# Fitting an antibody to a charged site on a DUF559 protein

This site mixes lysines, arginine and acidic residues with small polar groups and hydrophobic patches. A binder must replace the water around those charges with suitable partners while fitting the surface between them. The target is a DUF559 domain-containing protein from an unclassified Planctomycetota bacterium.

Target sequence: MIKLLEQYLGSINESIYNKKRPRAEGTELITSVIQTFAKENQFGFEREVFLGLTRKTNDYKGLIDIIIIKPDGTRYAIEIDSSNKKWSLEKLIHAHNIGYVPVWIRWHTKIKIEIPKHINLINLIKGK

Starting antibody Fv: VH: EVQLLESGGDLIQPGGSLRLSCAASGVTLSDYDMSWVRQAPGKGLEWVSIIDDDGDTYYADSVKGRFTISRDNSKNTLYLQMHSLRAEDTAVYYCARESDYFGMDVWGKGTTVTVSS VL: DIVMTQSPSFLSASVGDRVTITCRASQGDLYYVAWYQQKPGKAPKLLIQAVSTLESGVPSRFSGSGSGTEFTLTISSLQPEDFATYYCQQNLYEPPTFGQGTKVEIK

Folding the sequences together gives this model.
Amino acid sequence: MIKLLEQYLGSINESIYNKKRPRAEGTELITSVIQTFAKENQFGFEREVFLGLTRKTNDYKGLIDIIIIKPDGTRYAIEIDSSNKKWSLEKLIHAHNIGYVPVWIRWHTKIKIEIPKHINLINLIKGK
Amino acid sequence: EVQLLESGGDLIQPGGSLRLSCAASGVTLSDYDMSWVRQAPGKGLEWVSIIDDDGDTYYADSVKGRFTISRDNSKNTLYLQMHSLRAEDTAVYYCARESDYFGMDVWGKGTTVTVSS
Amino acid sequence: DIVMTQSPSFLSASVGDRVTITCRASQGDLYYVAWYQQKPGKAPKLLIQAVSTLESGVPSRFSGSGSGTEFTLTISSLQPEDFATYYCQQNLYEPPTFGQGTKVEIK
């Protein structure tokens, strides 16, 4: 699943870095490609899903950006970030602990941190 | 050179309100996660609040509902609005920049808040 | 909350000594542990971040190591300017938490 998704996302690298576009539109473009990927592979697709982690600091529900569900029942929890976000990493670690396959899609700013052990990285950061 | 400078610390009675400011130079604050960290006299460091680069805000349980972090991008200034102050809020308050490695790599000099009858 | 427990809380040492400070977390795995130095009346100064990454301008006698729940700061040959209080910090899980501090004093 993850390698195939990475191939789908590879086709939009130049599109998400259009300097005349707000960063939110880049995130929406990535989301739309994931939705197409799910549809073409007959996977379940859900947005903004609560997996039970409430943020202690403001009591807001921690929403996972995207859930993908394969026909065999395997569930993927996907976070899309343009910078290093501790809260996204915390949500993905929680998702892993309750049986999801965590995926972190990074774009825009460089990754200068070691990725937590069970998190699968899809790196869309423009290398040059 | 990146510099952070806090101000607004004062002596205040319990139940009072106070606003701290952190003026930044050499850096655009909205590019970074920014934190307030406090240190009570003779004690260790305690994280208080953070505002991320998207403007989302988060608070320690000890201050939730009483303190509000905010940022004015046009003034490149971070704020901590404090209400319902208690004796246990007495501390030096630092603003700090979070690095890409989630360390706090730039600190201000601190501003002192004393809550006493 | 993740409790960071430093050991020792106080340490007397001589110039030239090798000093090791341990930080133990109440749960692991931690990936983003930082170490700070603080002198009286001054703000903390970042020494090490991401367990072992030395901050620019910090002398090479400082090093960090560890994994899981146990992390160390080592000063290979203590200098007069190193007498200070040292703090570890985890900054992955909310809330960010600091150790209680280790004061390094002249023997």
């Amino acid at each position: 699943m993850i390698k195939l998704l990475e191939q789908y996302l590879g086709s939009i690298n130049e599109s998400i870095y259009n300097k005349k576009r707000p960063r939110a539109e880049g995130t929406e473009l990535i989301t739309s490609v994931i939705q197409t990927f799910a549809k073409e592979n007959q996977f379940g697709f859900e947005r903004e899903v609560f997996l039970g982690l409430t943020r202690k600091t403001n009591d807001y529900k921690g929403l996972i950006d995207i859930i993908i569900i394969k026909p065999d029942g395997t569930r993927y929890a996907i976070e899309i970030d343009s910078s290093n976000k501790k809260w996204s990493l915390e949500k993905l670690i929680h998702a892993h602990n309750i049986g999801y396959v965590p995926v972190w899609i990074r774009w825009h700013t460089k990754i200068k941190i070691e990725i937590p052990k069970h998190i699968n990285l899809i790196n869309l950061i423009k290398g040059k | 050179e990146v510099q952070l400078l806090e101000s607004g610390g004062d002596l205040i009675q319990p139940g009072g309100s106070l606003r701290l400011s952190c003026a930044a130079s050499g850096v655009t604050l909205s590019d970074y996660d920014m934190s307030w960290v406090r240190q009570a006299p003779g004690k260790g460091l305690e994280w208080v609040s953070i505002i991320d680069d998207d403007g989302d805000t988060y608070y320690a349980d000890s201050v939730k509902g009483r303190f509000t972090i905010s940022r004015d991008n046009s003034k490149n200034t971070l704020y901590l609005q404090m209400h319902s102050l208690r004796a246990e809020d007495t501390a030096v308050y630092y603003c700090a920049r979070e690095s890409d490695y989630f360390g706090m790599d730039v600190w201000g000099k601190g501003t002192t808040v004393t809550v006493s009858s | 909350d993740i409790v960071m427990t430093q050991s020792p809380s106080f340490l007397s040492a001589s110039v030239g000594d090798r000093v090791t400070i341990t930080c133990r977390a109440s749960q692991g795995d931690l990936y983003y542990v930082a170490w700070y130095q603080q002198k009286p009346g001054k703000a903390p100064k970042l020494l090490i971040q991401a367990v072992s990454t030395l901050e620019s301008g910090v002398p090479s006698r400082f090093s960090g190591s560890g994994s899981g729940t146990e992390f160390t700061l080592t000063i290979s040959s203590l200098q007069p300017e190193d007498f200070a209080t040292y703090y570890c910090q985890q900054n992955l899980y909310e809330p960010p938490t600091f150790g209680q501090g280790t004061k390094v004093e002249i023997k």

All structures and binding effects here, however plausible, are predictions rather than measurements. H: and L: mark the binder's heavy and light chains, each numbered sequentially; unprefixed residues belong to the target. Each candidate is compared with the parent, the best design so far.

## H:Y58W and L:Y32I

Problem: Could these replacements tighten the binder's predicted hold?

Solution: No, it is far looser, with no reliable pose. In the parent, H:Tyr58 in CDR-H2 hydrogen-bonds to Arg55, and L:Tyr32 in CDR-L1 rests against Leu89, Ile113 and Pro116. Tryptophan's bulk or isoleucine's branching may fit poorly.

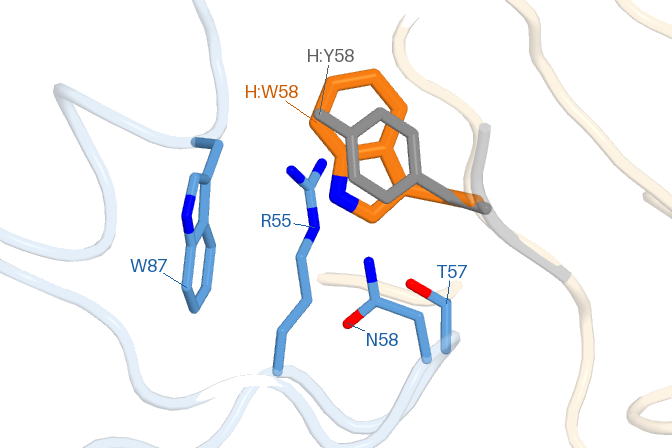
H:Y58W on the parent's pose near Arg55 and Thr57, with the old side chain gray, the new orange and target residues blue. In every panel, a dashed line is a polar contact in that particular model; a bond that most other predictions lack is treated as absent in the text.

## L:Y32S and L:E94R

Problem: Is it true that this pair leaves predicted binding unaffected?

Solution: No, it drops sharply, and placement becomes uncertain. L:Glu94 in CDR-L3 forms a salt bridge with Arg55, which arginine would probably repel. Serine also gives up the packing of L:Tyr32.

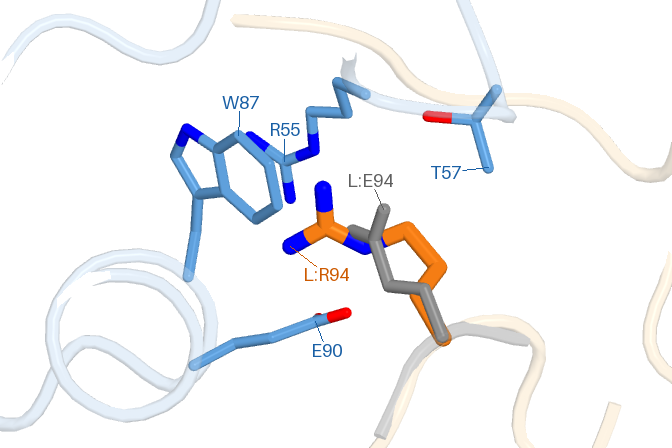
L:E94R on the parent's pose near Arg55 and Glu90.

## L:L92V and L:E94Q

Problem: Do these replacements make the modelled binder less effective?

Solution: Yes, much less, with no dependable pose. Glutamine keeps glutamate's size but lacks its charge for Arg55. L:Leu92 in CDR-L3 only grazes the target, yet valine could share the blame.

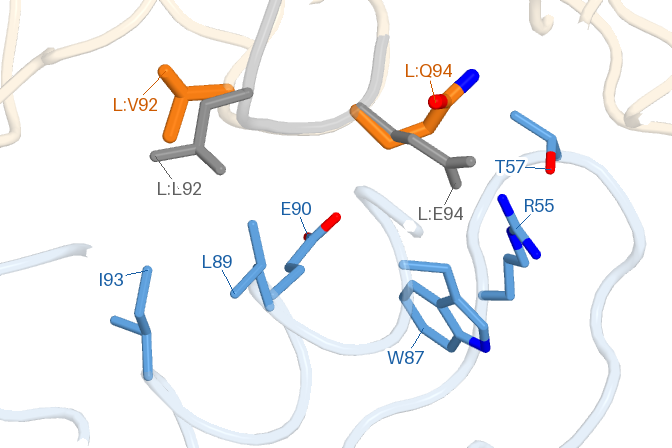
L:E94Q and L:L92V on the parent's pose near Arg55, Glu90 and Ile93.

## L:Y31I and L:E94F

Problem: How would this pair change predicted engagement?

Solution: It weakens greatly, leaving the pose unresolved. Phenylalanine cannot reproduce glutamate's bonds to Arg55 and Thr57, while isoleucine removes the CDR-L1 ring lying against Pro116 and Lys117.

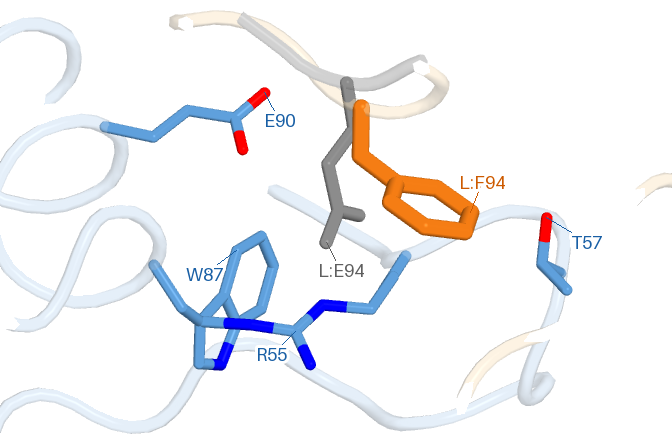
L:E94F near Arg55 and Thr57.

## H:T57Q and L:Y32L

Problem: Could these replacements give a tighter modelled hold?

Solution: Yes, far tighter. In CDR-H2, threonine merely brushes Asn58, whereas H:Gln57 hydrogen-bonds to it through its own backbone. L:Leu32 touches the target only lightly, and L:Tyr31 takes over the bond to the Glu114 backbone. L:Asn91 gains a backbone bond to Lys86, though H:Glu98 loses its salt bridge there. The loops may settle better, but neither replacement can be credited alone. This becomes the parent.

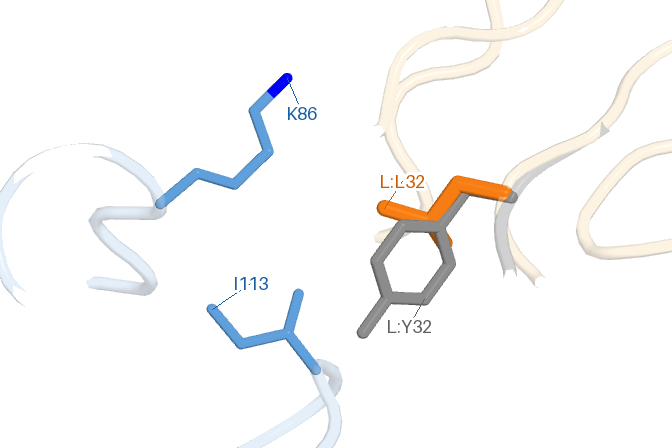
L:Y32L near Lys86 and Ile113, with the old binder laid onto the new pose.

## L:L32S and L:E94F

Problem: Would this pair leave predicted binding unaffected?

Solution: No, it falls steeply, without a trustworthy pose. The Arg55 salt bridge again loses its acid, and serine removes leucine's light hydrophobic contact with Ile113.

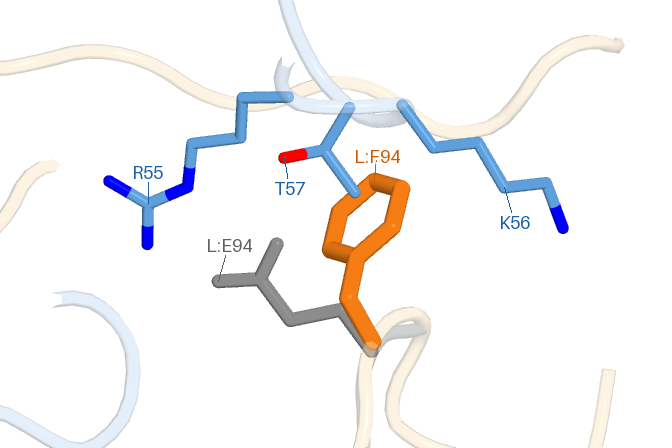
L:E94F on the parent's pose near Arg55 and Thr57.

## H:Y58Q

Problem: Does this replacement make the modelled binder less effective?

Solution: No, more effective. Glutamine still lies against Arg55 and Thr57, but hydrogen-bonds to Thr57 instead of Arg55. A flexible amide seems to suit this polar loop better than a ring. The candidate becomes the parent.

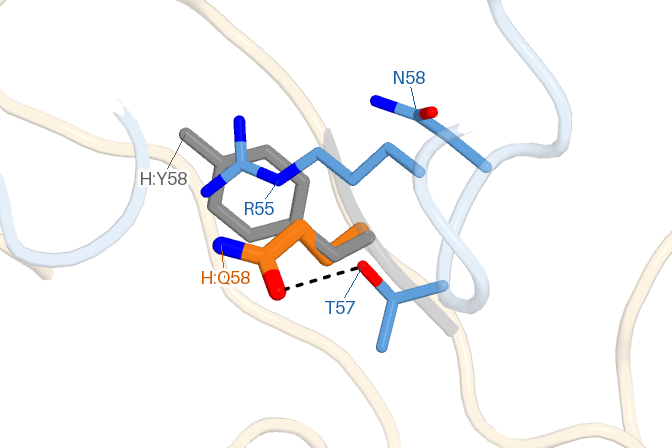
H:Y58Q near Arg55, Thr57 and Asn58.

## H:Q58I and L:E94M

Problem: How would these replacements change predicted engagement?

Solution: It weakens severely, and no convincing pose emerges. Both new side chains are hydrophobic, probably leaving Arg55 and Thr57 short of polar partners.

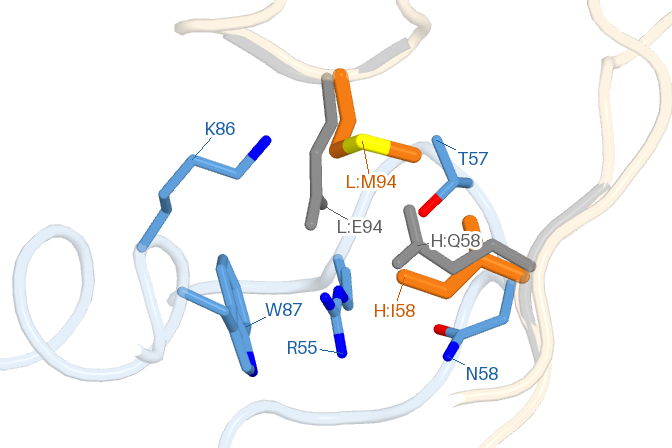
L:E94M and H:Q58I on the parent's pose near Arg55 and Thr57.

## H:Q57D and H:D100E

Problem: Could this pair tighten the predicted hold?

Solution: Yes, it is tighter. H:Asp57 keeps the backbone bond to Asn58, H:Glu100 in CDR-H3 still rests against Lys112, and L:Glu94 loses its bond to Thr57. These contacts do not explain the gain, though extra negative charge may suit the lysine-rich site. Both replacements enter the parent.

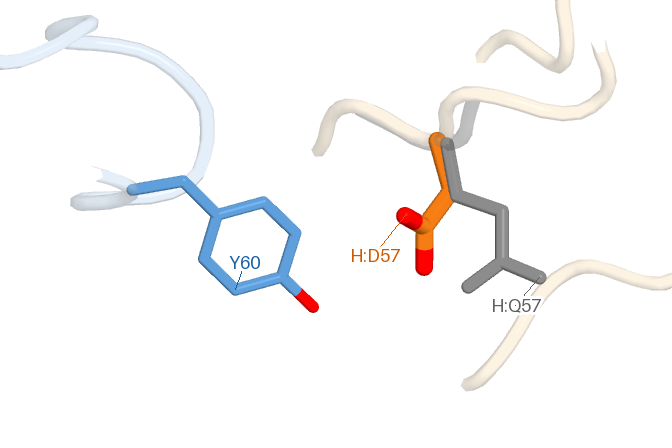
H:Q57D near Tyr60.

## H:D52S and L:E94D

Problem: Is it true that these replacements leave modelled binding unaffected?

Solution: No, it drops. L:Asp94 preserves the Arg55 salt bridge, and H:Asp57 gains a bond to Tyr60. However, serine in CDR-H2 loses the salt bridge from H:Asp52 to Lys85, the likelier cause.

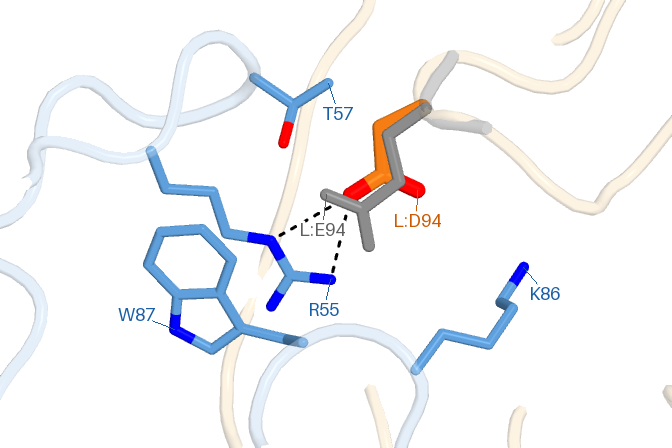
L:E94D near Arg55 and Thr57.

## H:Y101W

Problem: Does this replacement make the modelled binder less effective?

Solution: No, it is about equally effective, so the parent stays. Tryptophan in CDR-H3 loses tyrosine's hydrogen bond to Lys112 but still lies against that lysine, suggesting the bond is dispensable.

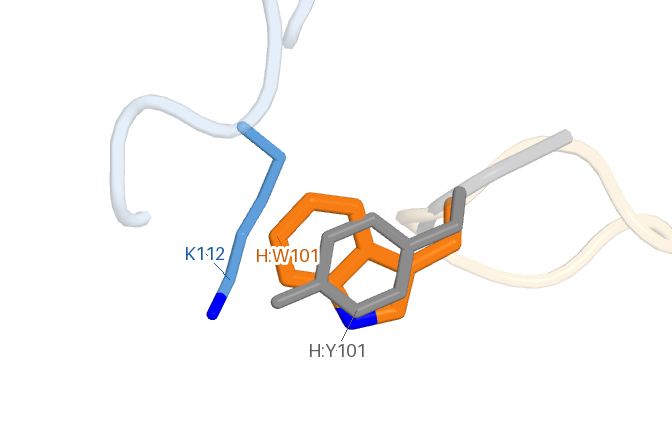
H:Y101W near Lys112.

## H:D52G and L:L32V

Problem: How would this pair change predicted engagement?

Solution: It weakens greatly, with no settled pose. Glycine removes an acid facing Lys85 and may loosen the loop, while shorter valine may miss Lys86 and Ile113.

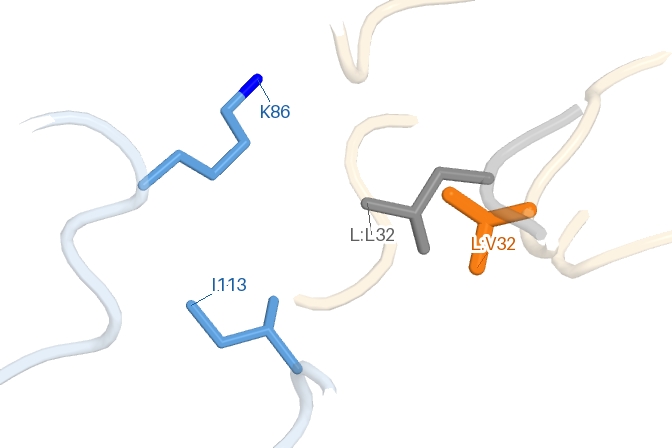
L:L32V on the parent's pose near Lys86 and Ile113.

## L:N91G and L:E94K

Problem: Could these replacements give a tighter modelled hold?

Solution: No, far looser, and the pose is doubtful. Glycine removes the CDR-L3 amide that bonds to Lys86. Lysine might complement nearby Glu90, but it also sets a positive charge against Arg55.

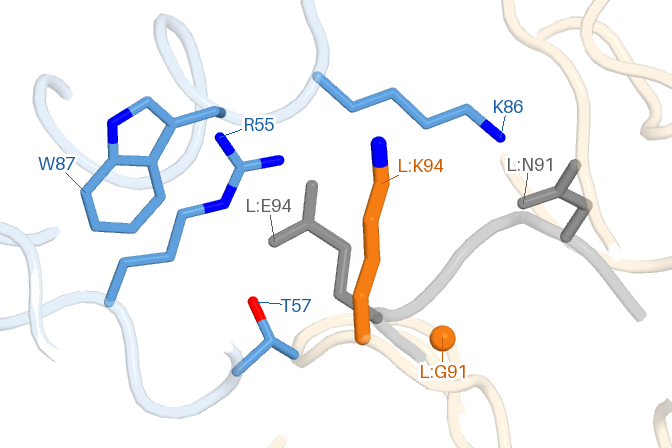
L:E94K and L:N91G near Arg55 and Lys86.

## H:Q58Y

Problem: Would this replacement leave predicted binding unaffected?

Solution: No, it drops. The restored tyrosine lies against Arg55, Thr57 and Asn58 but lacks glutamine's bond to Thr57. L:Glu94 regains its own bond there, which apparently does not compensate.

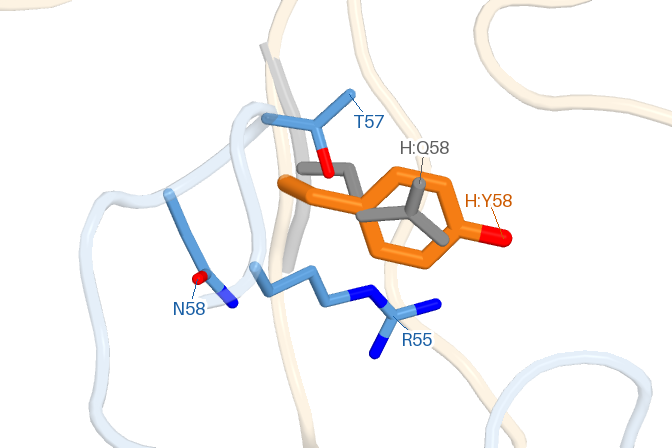
H:Q58Y near Arg55, Thr57 and Asn58.

## L:L92D

Problem: Does this replacement make the modelled binder less effective?

Solution: Yes, far less, with no credible pose. Leucine's slight contact with Lys86 does not explain so large a loss. It may support the shape of CDR-L3, or aspartate may sit too close to Glu90.

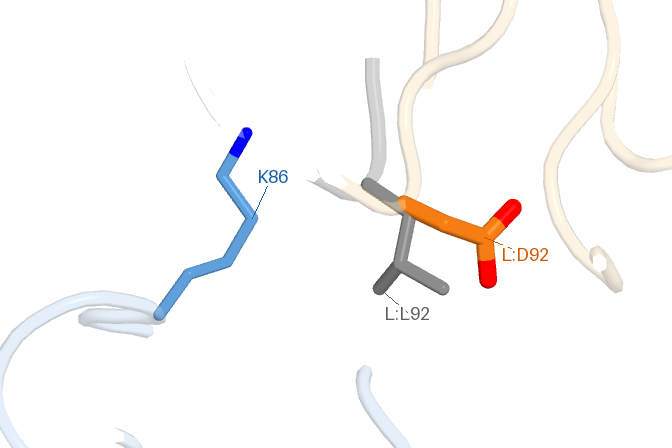
L:L92D on the parent's pose near Lys86.

## H:Q58Y and H:Y101V

Problem: How would these replacements change predicted engagement?

Solution: It weakens. Tyrosine again forfeits glutamine's bond to Thr57. Valine touches Lys112 without hydrogen-bonding, and H:Glu100 loses its packing there. Since H:Q58Y alone is also unfavorable, valine's effect is unclear.

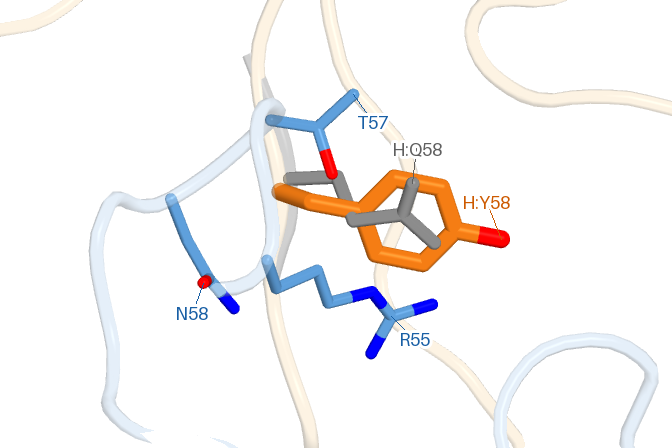
H:Q58Y beside Arg55, Thr57 and Asn58.

## H:F102L

Problem: Could this replacement tighten the predicted hold?

Solution: No, it is far looser. Phenylalanine in CDR-H3 spans Asn84, Lys86 and Ile113, whereas leucine reaches only Lys86. The broad ring seems necessary to fill this space.

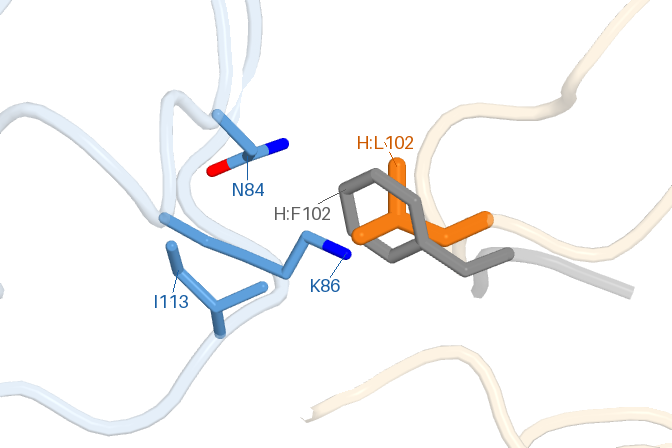
H:F102L near Asn84, Lys86 and Ile113.

## What this target wants

The best design carries H:T57D, H:Y58Q, H:D100E and L:Y32L. It is predicted to bind far better than the start, with a confidently modelled interface.

Final sequence: VH: EVQLLESGGDLIQPGGSLRLSCAASGVTLSDYDMSWVRQAPGKGLEWVSIIDDDGDDQYADSVKGRFTISRDNSKNTLYLQMHSLRAEDTAVYYCARESEYFGMDVWGKGTTVTVSS VL: DIVMTQSPSFLSASVGDRVTITCRASQGDLYLVAWYQQKPGKAPKLLIQAVSTLESGVPSRFSGSGSGTEFTLTISSLQPEDFATYYCQQNLYEPPTFGQGTKVEIK

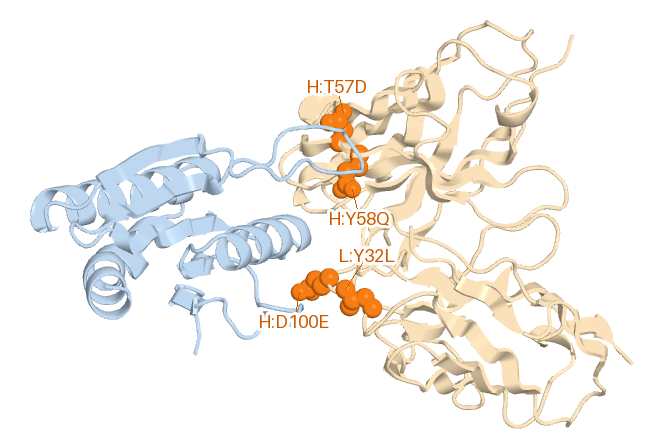
The final complex, with the target pale blue, the binder pale orange and side chains differing from the start as orange spheres.

The predictions favor acids facing the target's positive charges: H:Asp52, H:Asp53 and H:Asp54 at Lys85, L:Asp1 at Lys56, and L:Glu94 at Arg55. Every candidate lacking an acid at H:52 or L:94 fares worse, although each also carries another replacement.

Among polar contacts, the models prefer H:Gln58 to tyrosine beside Thr57, and retain L:Asn91 at Lys86, L:Tyr31 at Glu114 and H:Lys64 at Asp59. For packing, they favor the ring of H:Phe102 and accept either tyrosine or tryptophan at H:101. L:Leu32, H:Asp57 and H:Glu100 are supported only as parts of paired changes.

The predictions argue against positive or hydrophobic side chains at L:94, shrinking H:Phe102, and putting aspartate in place of L:Leu92, whose importance exceeds its visible contact.